Interviewer: A tryptophan sits on a helix at one edge of this site, beside strands rich in leucine and serine. The target is a transmembrane protein from Gammaproteobacteria, possibly just one domain of it.

Its sequence is: MPQISWIDRLIDAARSTHTVFLLTGALAGIFTGWLWFSPPASQDLMYVTFHNHSTQMISSIHLEFGFDLNQSSLLALQIKPGEARSLALNHPAGRGFNIRASYADGLVQEFCANKDVAGRRQHLYLHP

The starting design, an 84-residue minibinder, is: NILLKIIEIMQERIRIMKKINRRLKEIIAKIYREIEEEEPDEENEPLIELLLELVEELNEFEFKLNALQEVLNRLKEAVEAAQQ

In silico complex, binder last:
Amino acid sequence: MPQISWIDRLIDAARSTHTVFLLTGALAGIFTGWLWFSPPASQDLMYVTFHNHSTQMISSIHLEFGFDLNQSSLLALQIKPGEARSLALNHPAGRGFNIRASYADGLVQEFCANKDVAGRRQHLYLHP
Amino acid sequence: NILLKIIEIMQERIRIMKKINRRLKEIIAKIYREIEEEEPDEENEPLIELLLELVEELNEFEFKLNALQEVLNRLKEAVEAAQQ
Repeated sequence: MPQISWIDRLIDAARSTHTVFLLTGALAGIFTGWLWFSPPASQDLMYVTFHNHSTQMISSIHLEFGFDLNQSSLLALQIKPGEARSLALNHPAGRGFNIRASYADGLVQEFCANKDVAGRRQHLYLHP
Repeated sequence: NILLKIIEIMQERIRIMKKINRRLKEIIAKIYREIEEEEPDEENEPLIELLLELVEELNEFEFKLNALQEVLNRLKEAVEAAQQ
């Protein structure tokens, strides 16, 4: 008889989590429906191709873009020497983006790239 | 006014999720850097593959959050125009 309290606590937790479960299910349903519409053709997409023109592997590339209160980030890891990697940004061309490239030897480069560059397909050549 | 409040709440939740997404990416990059500084080791290959997969999923999630935010921005503008 003392073991019923475990089951009662699970039932109470399920009750208190029924609201959370329903919200999670609703969010999952909304998210699933959103996947059907995502990404709509009306999205402003920009594609940036990063070329590693060095002899070192680039350990990571961090991209940051967007407005002050609505910053977005992208990450790419492990870009081998001579390799090119493309990332899709929900960002209008011409506004530029902040990049932080970390090389395997410890070198870090940070800069604002491609400001005022037109076109939905852009290239960035990385070298020390 | 109620519709605007709901939209603003959803926008704030998206901002919070983007902060979490950014923080997870920073953690992943730090973990990868620490692995890279150690000797190359076959035992680390499954972990590196997991990190690469996580990065792809987090980038995709970020992309979808940005798309939803754009929809909410347009919906907010439409509601504001209708309430003139």

How do they meet?

Designer: Every structure and binding effect here is a prediction, and none is a measurement. Two binder helices lie across the target's strand residues Ser72 to Leu77, and the second reaches that tryptophan, Trp34. Each variant carries several binder swaps and is compared with the working design, the best so far.

Interviewer: Would ordering serine in place of Tyr32, with threonine in place of Gln69, give me a better binder?

Designer: No, a worse one is predicted. Tyr32, on the first helix, packs against target Ser59, Leu77 and Gln78. Serine still hydrogen-bonds to Gln78 but covers less surface. Thr69 trades target Asn70 for Leu69, and the binder shifts, pulling its Lys18 off target Asn70 and Ser72. Losing the ring plausibly contributes.

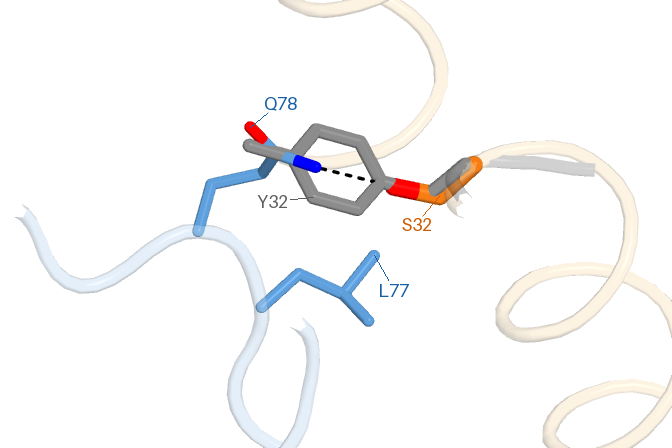
Serine in place of Tyr32 near target Leu77 and Gln78, with the old binder overlaid on the new pose, the old side chain gray, the new orange and target residues blue. These views use one predicted model apiece and draw its polar contacts as dashes; a bond that most other predictions lack is treated as absent in the text.

Interviewer: Rank tyrosine in place of Val55, with methionine in place of Lys64, against the working design.

Designer: The working design is predicted to bind far more strongly. On the second helix, Val55 nestles against target Leu75 and Leu77, and Lys64 against target Trp34. The variant has no reliable placement, so I can only suspect that tyrosine overfills the valine's space.

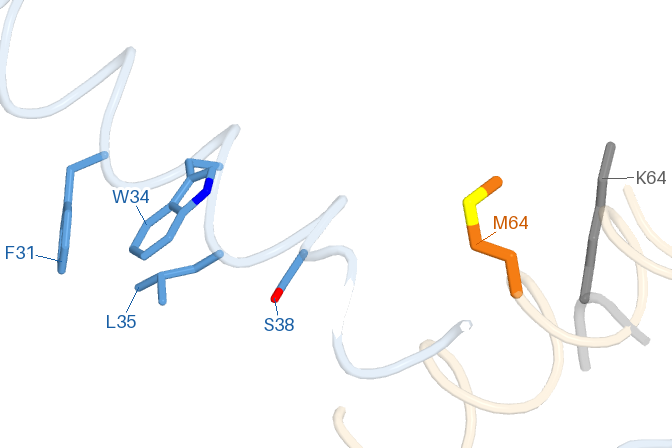
Methionine in place of Lys64, with target Phe31, Trp34, Leu35 and Ser38.

Interviewer: Tighter or looser with phenylalanine in place of Leu52, tyrosine in place of Phe63 and lysine in place of Glu70?

Designer: Neither, really, in the prediction. Phe52 keeps target Leu77 and adds Gln78. Tyr63 moves from target Leu45 and Asn90 to Leu74 and Ala88, hydrogen-bonding to the Ala88 backbone. Position 70 only grazes the target either way, and binder Lys64 leaves Trp34. The gains and losses may cancel.

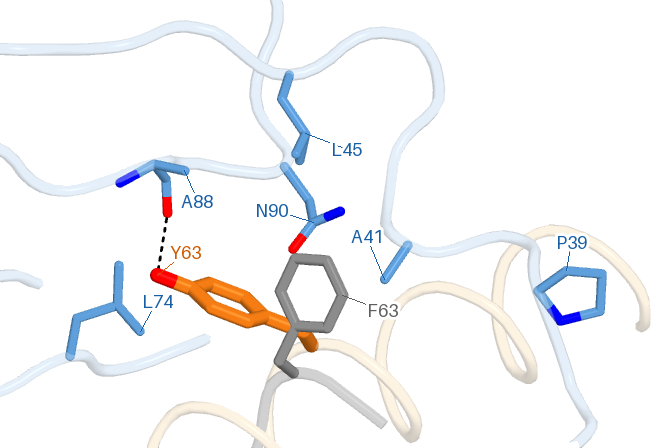
Tyrosine in place of Phe63, with target Leu45, Leu74, Ala88 and Asn90.

Interviewer: Choose a label for arginine in place of Tyr32 with phenylalanine in place of Leu65: beneficial, detrimental or neutral.

Designer: Detrimental, and heavily so, by prediction. No convincing complex emerges. A flexible, charged arginine may be a poor substitute for a ring against target Leu77. But Leu65 only brushes target Trp34, and added bulk there could also interfere.

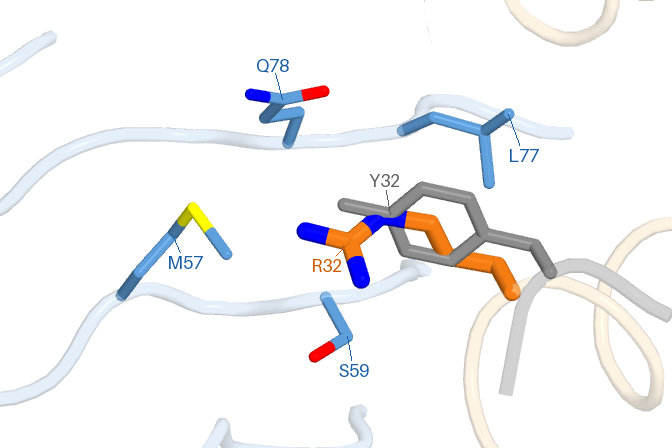
Arginine in place of Tyr32, with target Met57, Ser59, Leu77 and Gln78.

Interviewer: Do leucine in place of Asn59, asparagine in place of Ala67 and glutamate in place of Leu68 improve complementarity?

Designer: No, predicted binding worsens sharply, and the placement becomes uncertain. Asn59 packs on target Leu74 and hydrogen-bonds to the backbone of target Leu75, a bond leucine's side chain cannot make. Glu68 also puts charge where leucine meets target Trp34, while Ala67 has little contact to lose.

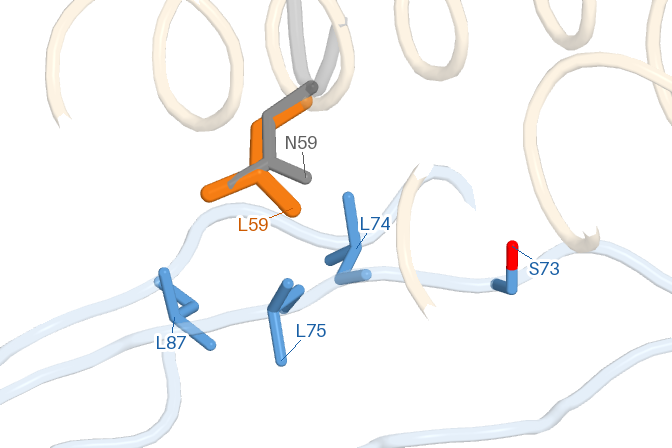
Leucine in place of Asn59, overlaid on the earlier pose, with target Ser73, Leu74, Leu75 and Leu87.

Interviewer: Would methionine in place of Arg22, serine in place of Glu26 and tyrosine in place of Asn66 give me a better binder?

Designer: No, I expect a worse one. Met22 gives up arginine's hydrogen bond to the target's Gln71 backbone, and position 26 makes little contact either way. Asn66 hydrogen-bonds to target Ser72 and Asn90; tyrosine loses both bonds and leans toward Asn70. The binder shifts, suggesting that this polar patch helps position it.

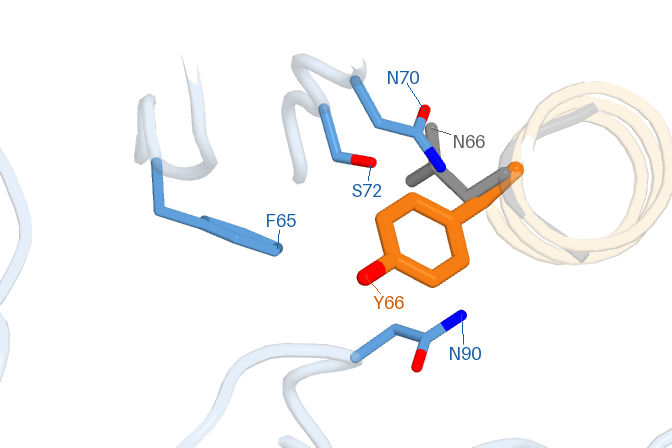
Tyrosine in place of Asn66, with target Phe65, Asn70, Ser72 and Asn90.

Interviewer: Which has the stronger predicted binding, the working design or a variant with isoleucine in place of Glu36 and aspartate in place of Asn66?

Designer: The variant appears stronger in the prediction, so it becomes the working design. Ile36 loses target Ser59 and Ala104 but keeps Met57, a natural partner for a hydrophobic side chain. Asp66 retains the hydrogen bond to target Ser72 and packs on Asn90. The pose shifts, and binder Lys25 gains a further bond to target Ser73. I can't divide the credit between the swaps.

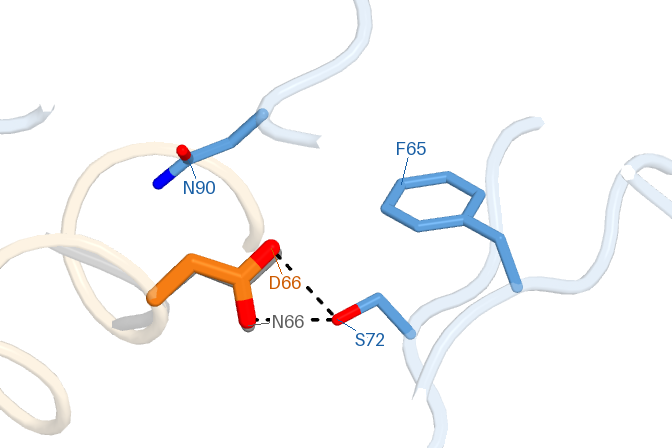
Aspartate in place of Asn66, with target Phe65, Ser72 and Asn90.

Interviewer: Tighter or looser after serine in place of Leu68, valine in place of Arg74 and valine in place of the binder's Leu75?

Designer: Neither; predicted binding is about the same. Leu68 now only skims target Leu35, and serine is similarly peripheral. Binder positions 74 and 75 have no lasting target contact before or after, so little seems to be at stake.

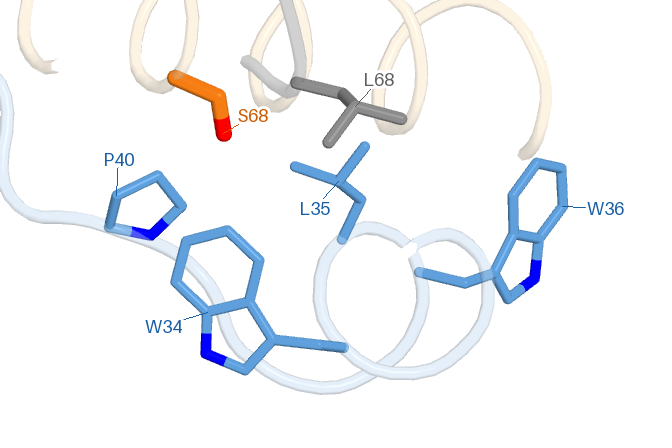
Serine in place of Leu68, with target Trp34, Leu35, Trp36 and Pro40.

Interviewer: What label fits glutamine in place of Asn59, alanine in place of Phe63 and tyrosine in place of binder Leu75?

Designer: Detrimental, the predictions say. Gln59 preserves the hydrogen bond to the target's Leu75 backbone, and Tyr75 stays off the interface. Alanine, though, forfeits Phe63's packing on target Pro40, Leu45 and Asn90, the likeliest cost. Binder Val55 also loses target Leu77.

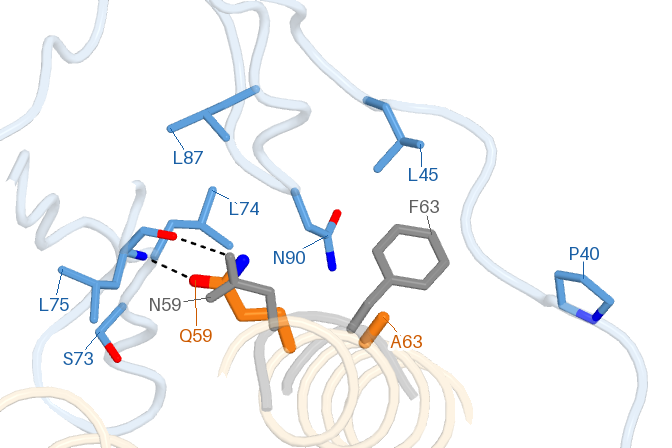
Glutamine in place of Asn59 and alanine in place of Phe63, with target Pro40, Leu45, Leu74, Leu75 and Asn90.

Interviewer: Does tryptophan in place of Tyr32, with isoleucine in place of binder Leu75, improve the fit?

Designer: No, computed binding is much worse. Trp32 still packs on target Ser59, Leu77 and Gln78, but loses Met57 and the Gln78 hydrogen bond. Binder Lys25 and Arg33 each lose a bond too. With Ile75 away from the target, I suspect the larger ring unsettles the first helix.

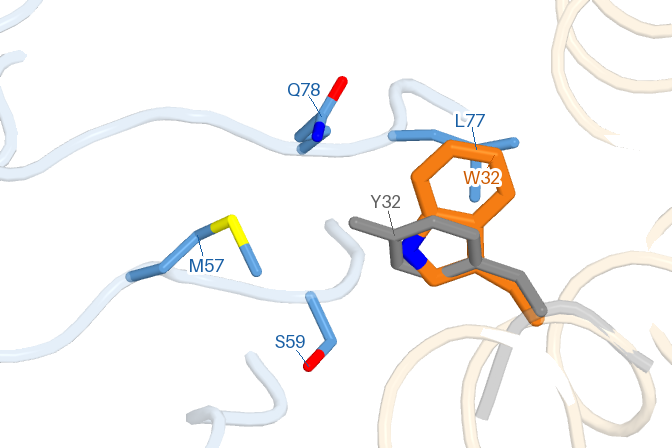
Tryptophan in place of Tyr32, with target Met57, Ser59, Leu77 and Gln78.

Interviewer: Should I order serine in place of Arg15, glutamine in place of Val55 and isoleucine in place of Arg74?

Designer: No, that is predicted to be a far worse binder, with no dependable pose. Arg15 hardly reaches target Leu69, and Arg74 has no stable partner. That points to Gln55, a longer, polar side chain between target Leu75 and Leu77. As with tyrosine, the inference is that this spot suits something compact and nonpolar.

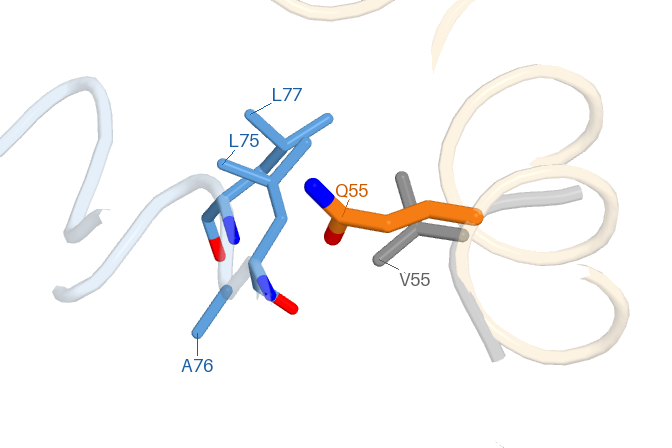
Glutamine in place of Val55, overlaid on the earlier pose, with target Leu75, Ala76 and Leu77.

Interviewer: How does the working design rank against phenylalanine in place of Leu51, threonine in place of Phe63 and tyrosine in place of Asp66?

Designer: The working design is far stronger in the model. Position 51 remains marginal. Thr63 loses the ring's packing, leaving only a backbone bond to target Asn90. Tyr66 touches target Asn70, Gln71, Ser72 and Asn90, yet drops the Ser72 hydrogen bond, as does binder Lys18. Broader contact apparently doesn't repay those losses.

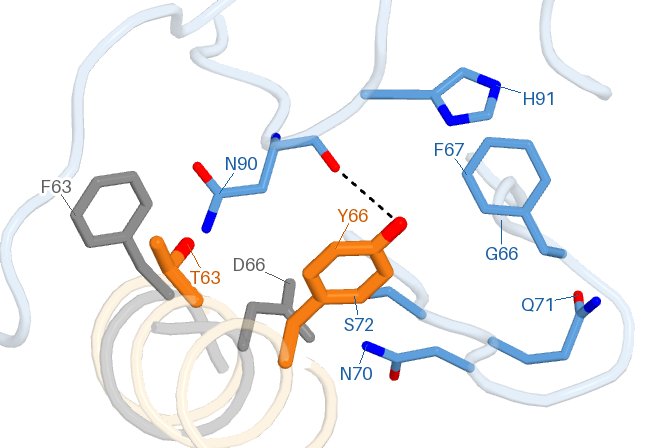
Tyrosine in place of Asp66 and threonine in place of Phe63, with target Asn70, Gln71, Ser72 and Asn90.

Interviewer: Tighter or looser with isoleucine in place of Leu52 and valine in place of Asn59?

Designer: Much looser, by prediction. Ile52 keeps target Leu77 and adds Gln78. Val59 packs on target Leu75 but cannot hydrogen-bond to its backbone. The binder shifts, and its Lys18 and Lys25 lose bonds along target Gln71 to Ser73, despite a new salt bridge between binder Glu56 and target Arg85. Asn59 may help keep the helices aligned with the strand.

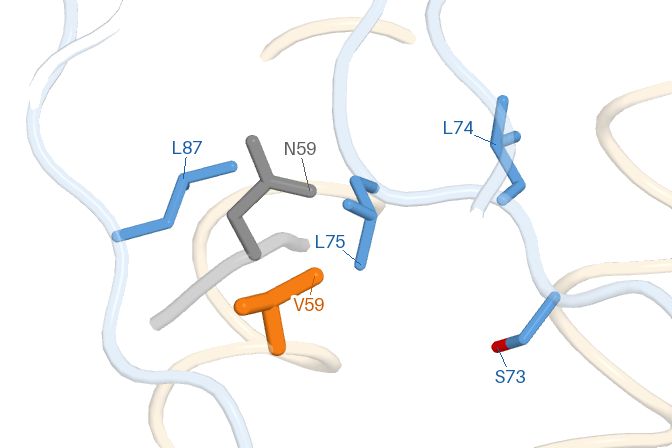
Valine in place of Asn59, with target Ser73, Leu74, Leu75 and Leu87.

Interviewer: Pick a label for methionine in place of Lys25, leucine in place of Tyr32 and isoleucine in place of Arg74.

Designer: Strongly detrimental is the prediction, and no trustworthy pose remains. Lys25 packs on target Leu75 and hydrogen-bonds to both the backbone and side chain of Ser73. Methionine lacks the amine for those bonds, and Leu32 lacks a flat ring. Either could matter, while position 74 starts outside the interface.

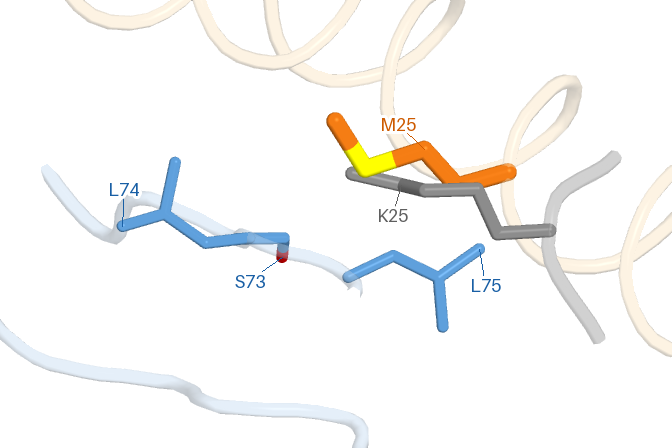
Methionine in place of Lys25, with target Ser73, Leu74 and Leu75.

Interviewer: Is complementarity improved by asparagine in place of Lys18 and serine in place of Asp66?

Designer: No, modelled binding worsens. Lys18 hydrogen-bonds to target Ser72 and the Gln71 backbone, whereas the shorter asparagine scarcely reaches Gln71. Ser66 bonds to target Asn90 instead of Ser72. Both swaps withdraw a partner from Ser72, and a new bond from binder Glu62 seems not to compensate.

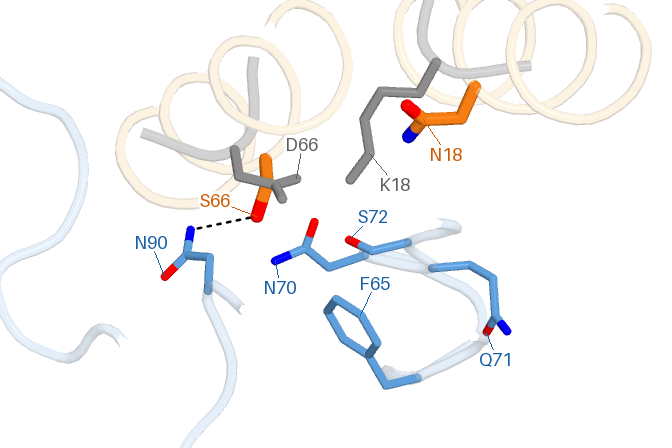
Serine in place of Asp66 and asparagine in place of Lys18, with target Asn70, Gln71, Ser72 and Asn90.

Interviewer: Would histidine in place of Glu62 and methionine in place of Ala67 give me a better binder?

Designer: No, a worse one is expected. His62 keeps the bond to the target's Ser73 backbone but packs only on Ser72, and Met67 just brushes target Gln43. These small local changes explain little. The cost may be indirect, since binder Lys18 loses its bonds to target Gln71 and Ser72.

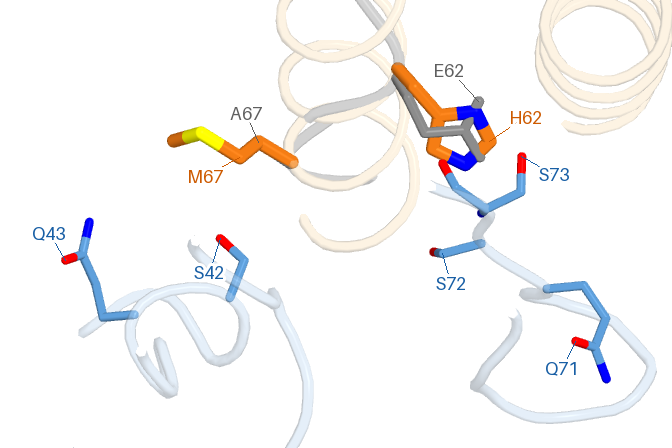
Histidine in place of Glu62 and methionine in place of Ala67, the old binder overlaid on the new pose, with target Gln43, Ser72 and Ser73.

Interviewer: Rank phenylalanine in place of Tyr32, leucine in place of Phe63 and aspartate in place of Glu70 against the working design.

Designer: The variant is predicted to be stronger and becomes the working design. Phe32 keeps the packing on target Met57, Ser59, Leu77 and Gln78, so tyrosine's hydrogen bond looks dispensable. Leu63 moves onto target Ala88 and Leu89, and its backbone bonds to Gln43. Asp70 hydrogen-bonds to target Asn90, where glutamate has no steady partner. Any of the three may contribute.

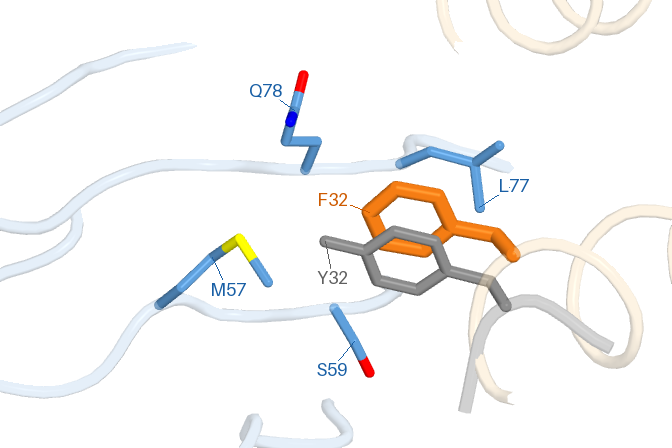
Phenylalanine in place of Tyr32, with target Met57, Ser59, Leu77 and Gln78.

Interviewer: Which design is best overall?

Designer: That one, carrying Phe32, Ile36, Leu63, Asp66 and Asp70. It is predicted to bind far better than the start, with a confidently modelled interface.

Its sequence is: NILLKIIEIMQERIRIMKKINRRLKEIIAKIFREIIEEEPDEENEPLIELLLELVEELNEFELKLDALQDVLNRLKEAVEAAQQ

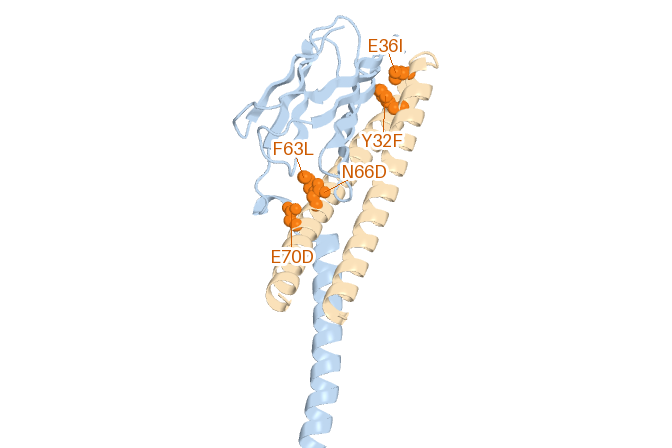
The final complex, with the target pale blue, the binder pale orange and side chains that differ from the start as orange spheres.

Interviewer: What does this target want from a binder?

Designer: The predictions favor hydrophobic packing beside hydrogen bonds along the strand, though no swap appears alone. For packing, they favor a six-membered aromatic ring at binder position 32, compact Val55 against target Leu75 and Leu77, Ile36 against target Met57, and leucine or an aromatic at 63. For hydrogen bonds, they favor long Lys18 and Lys25, with Glu62, along target Gln71 to Ser73; the Asn59 amide at the target's Leu75 backbone; and short aspartates at 66 and 70 for target Ser72 and Asn90.

They disfavor variants with tryptophan or a nonaromatic residue at 32, a larger or polar residue at 55, a hydrophobic one at 59, a small one at 63, or tyrosine or serine at 66. Binder positions 74 and 75 lie off the interface and appear to offer little.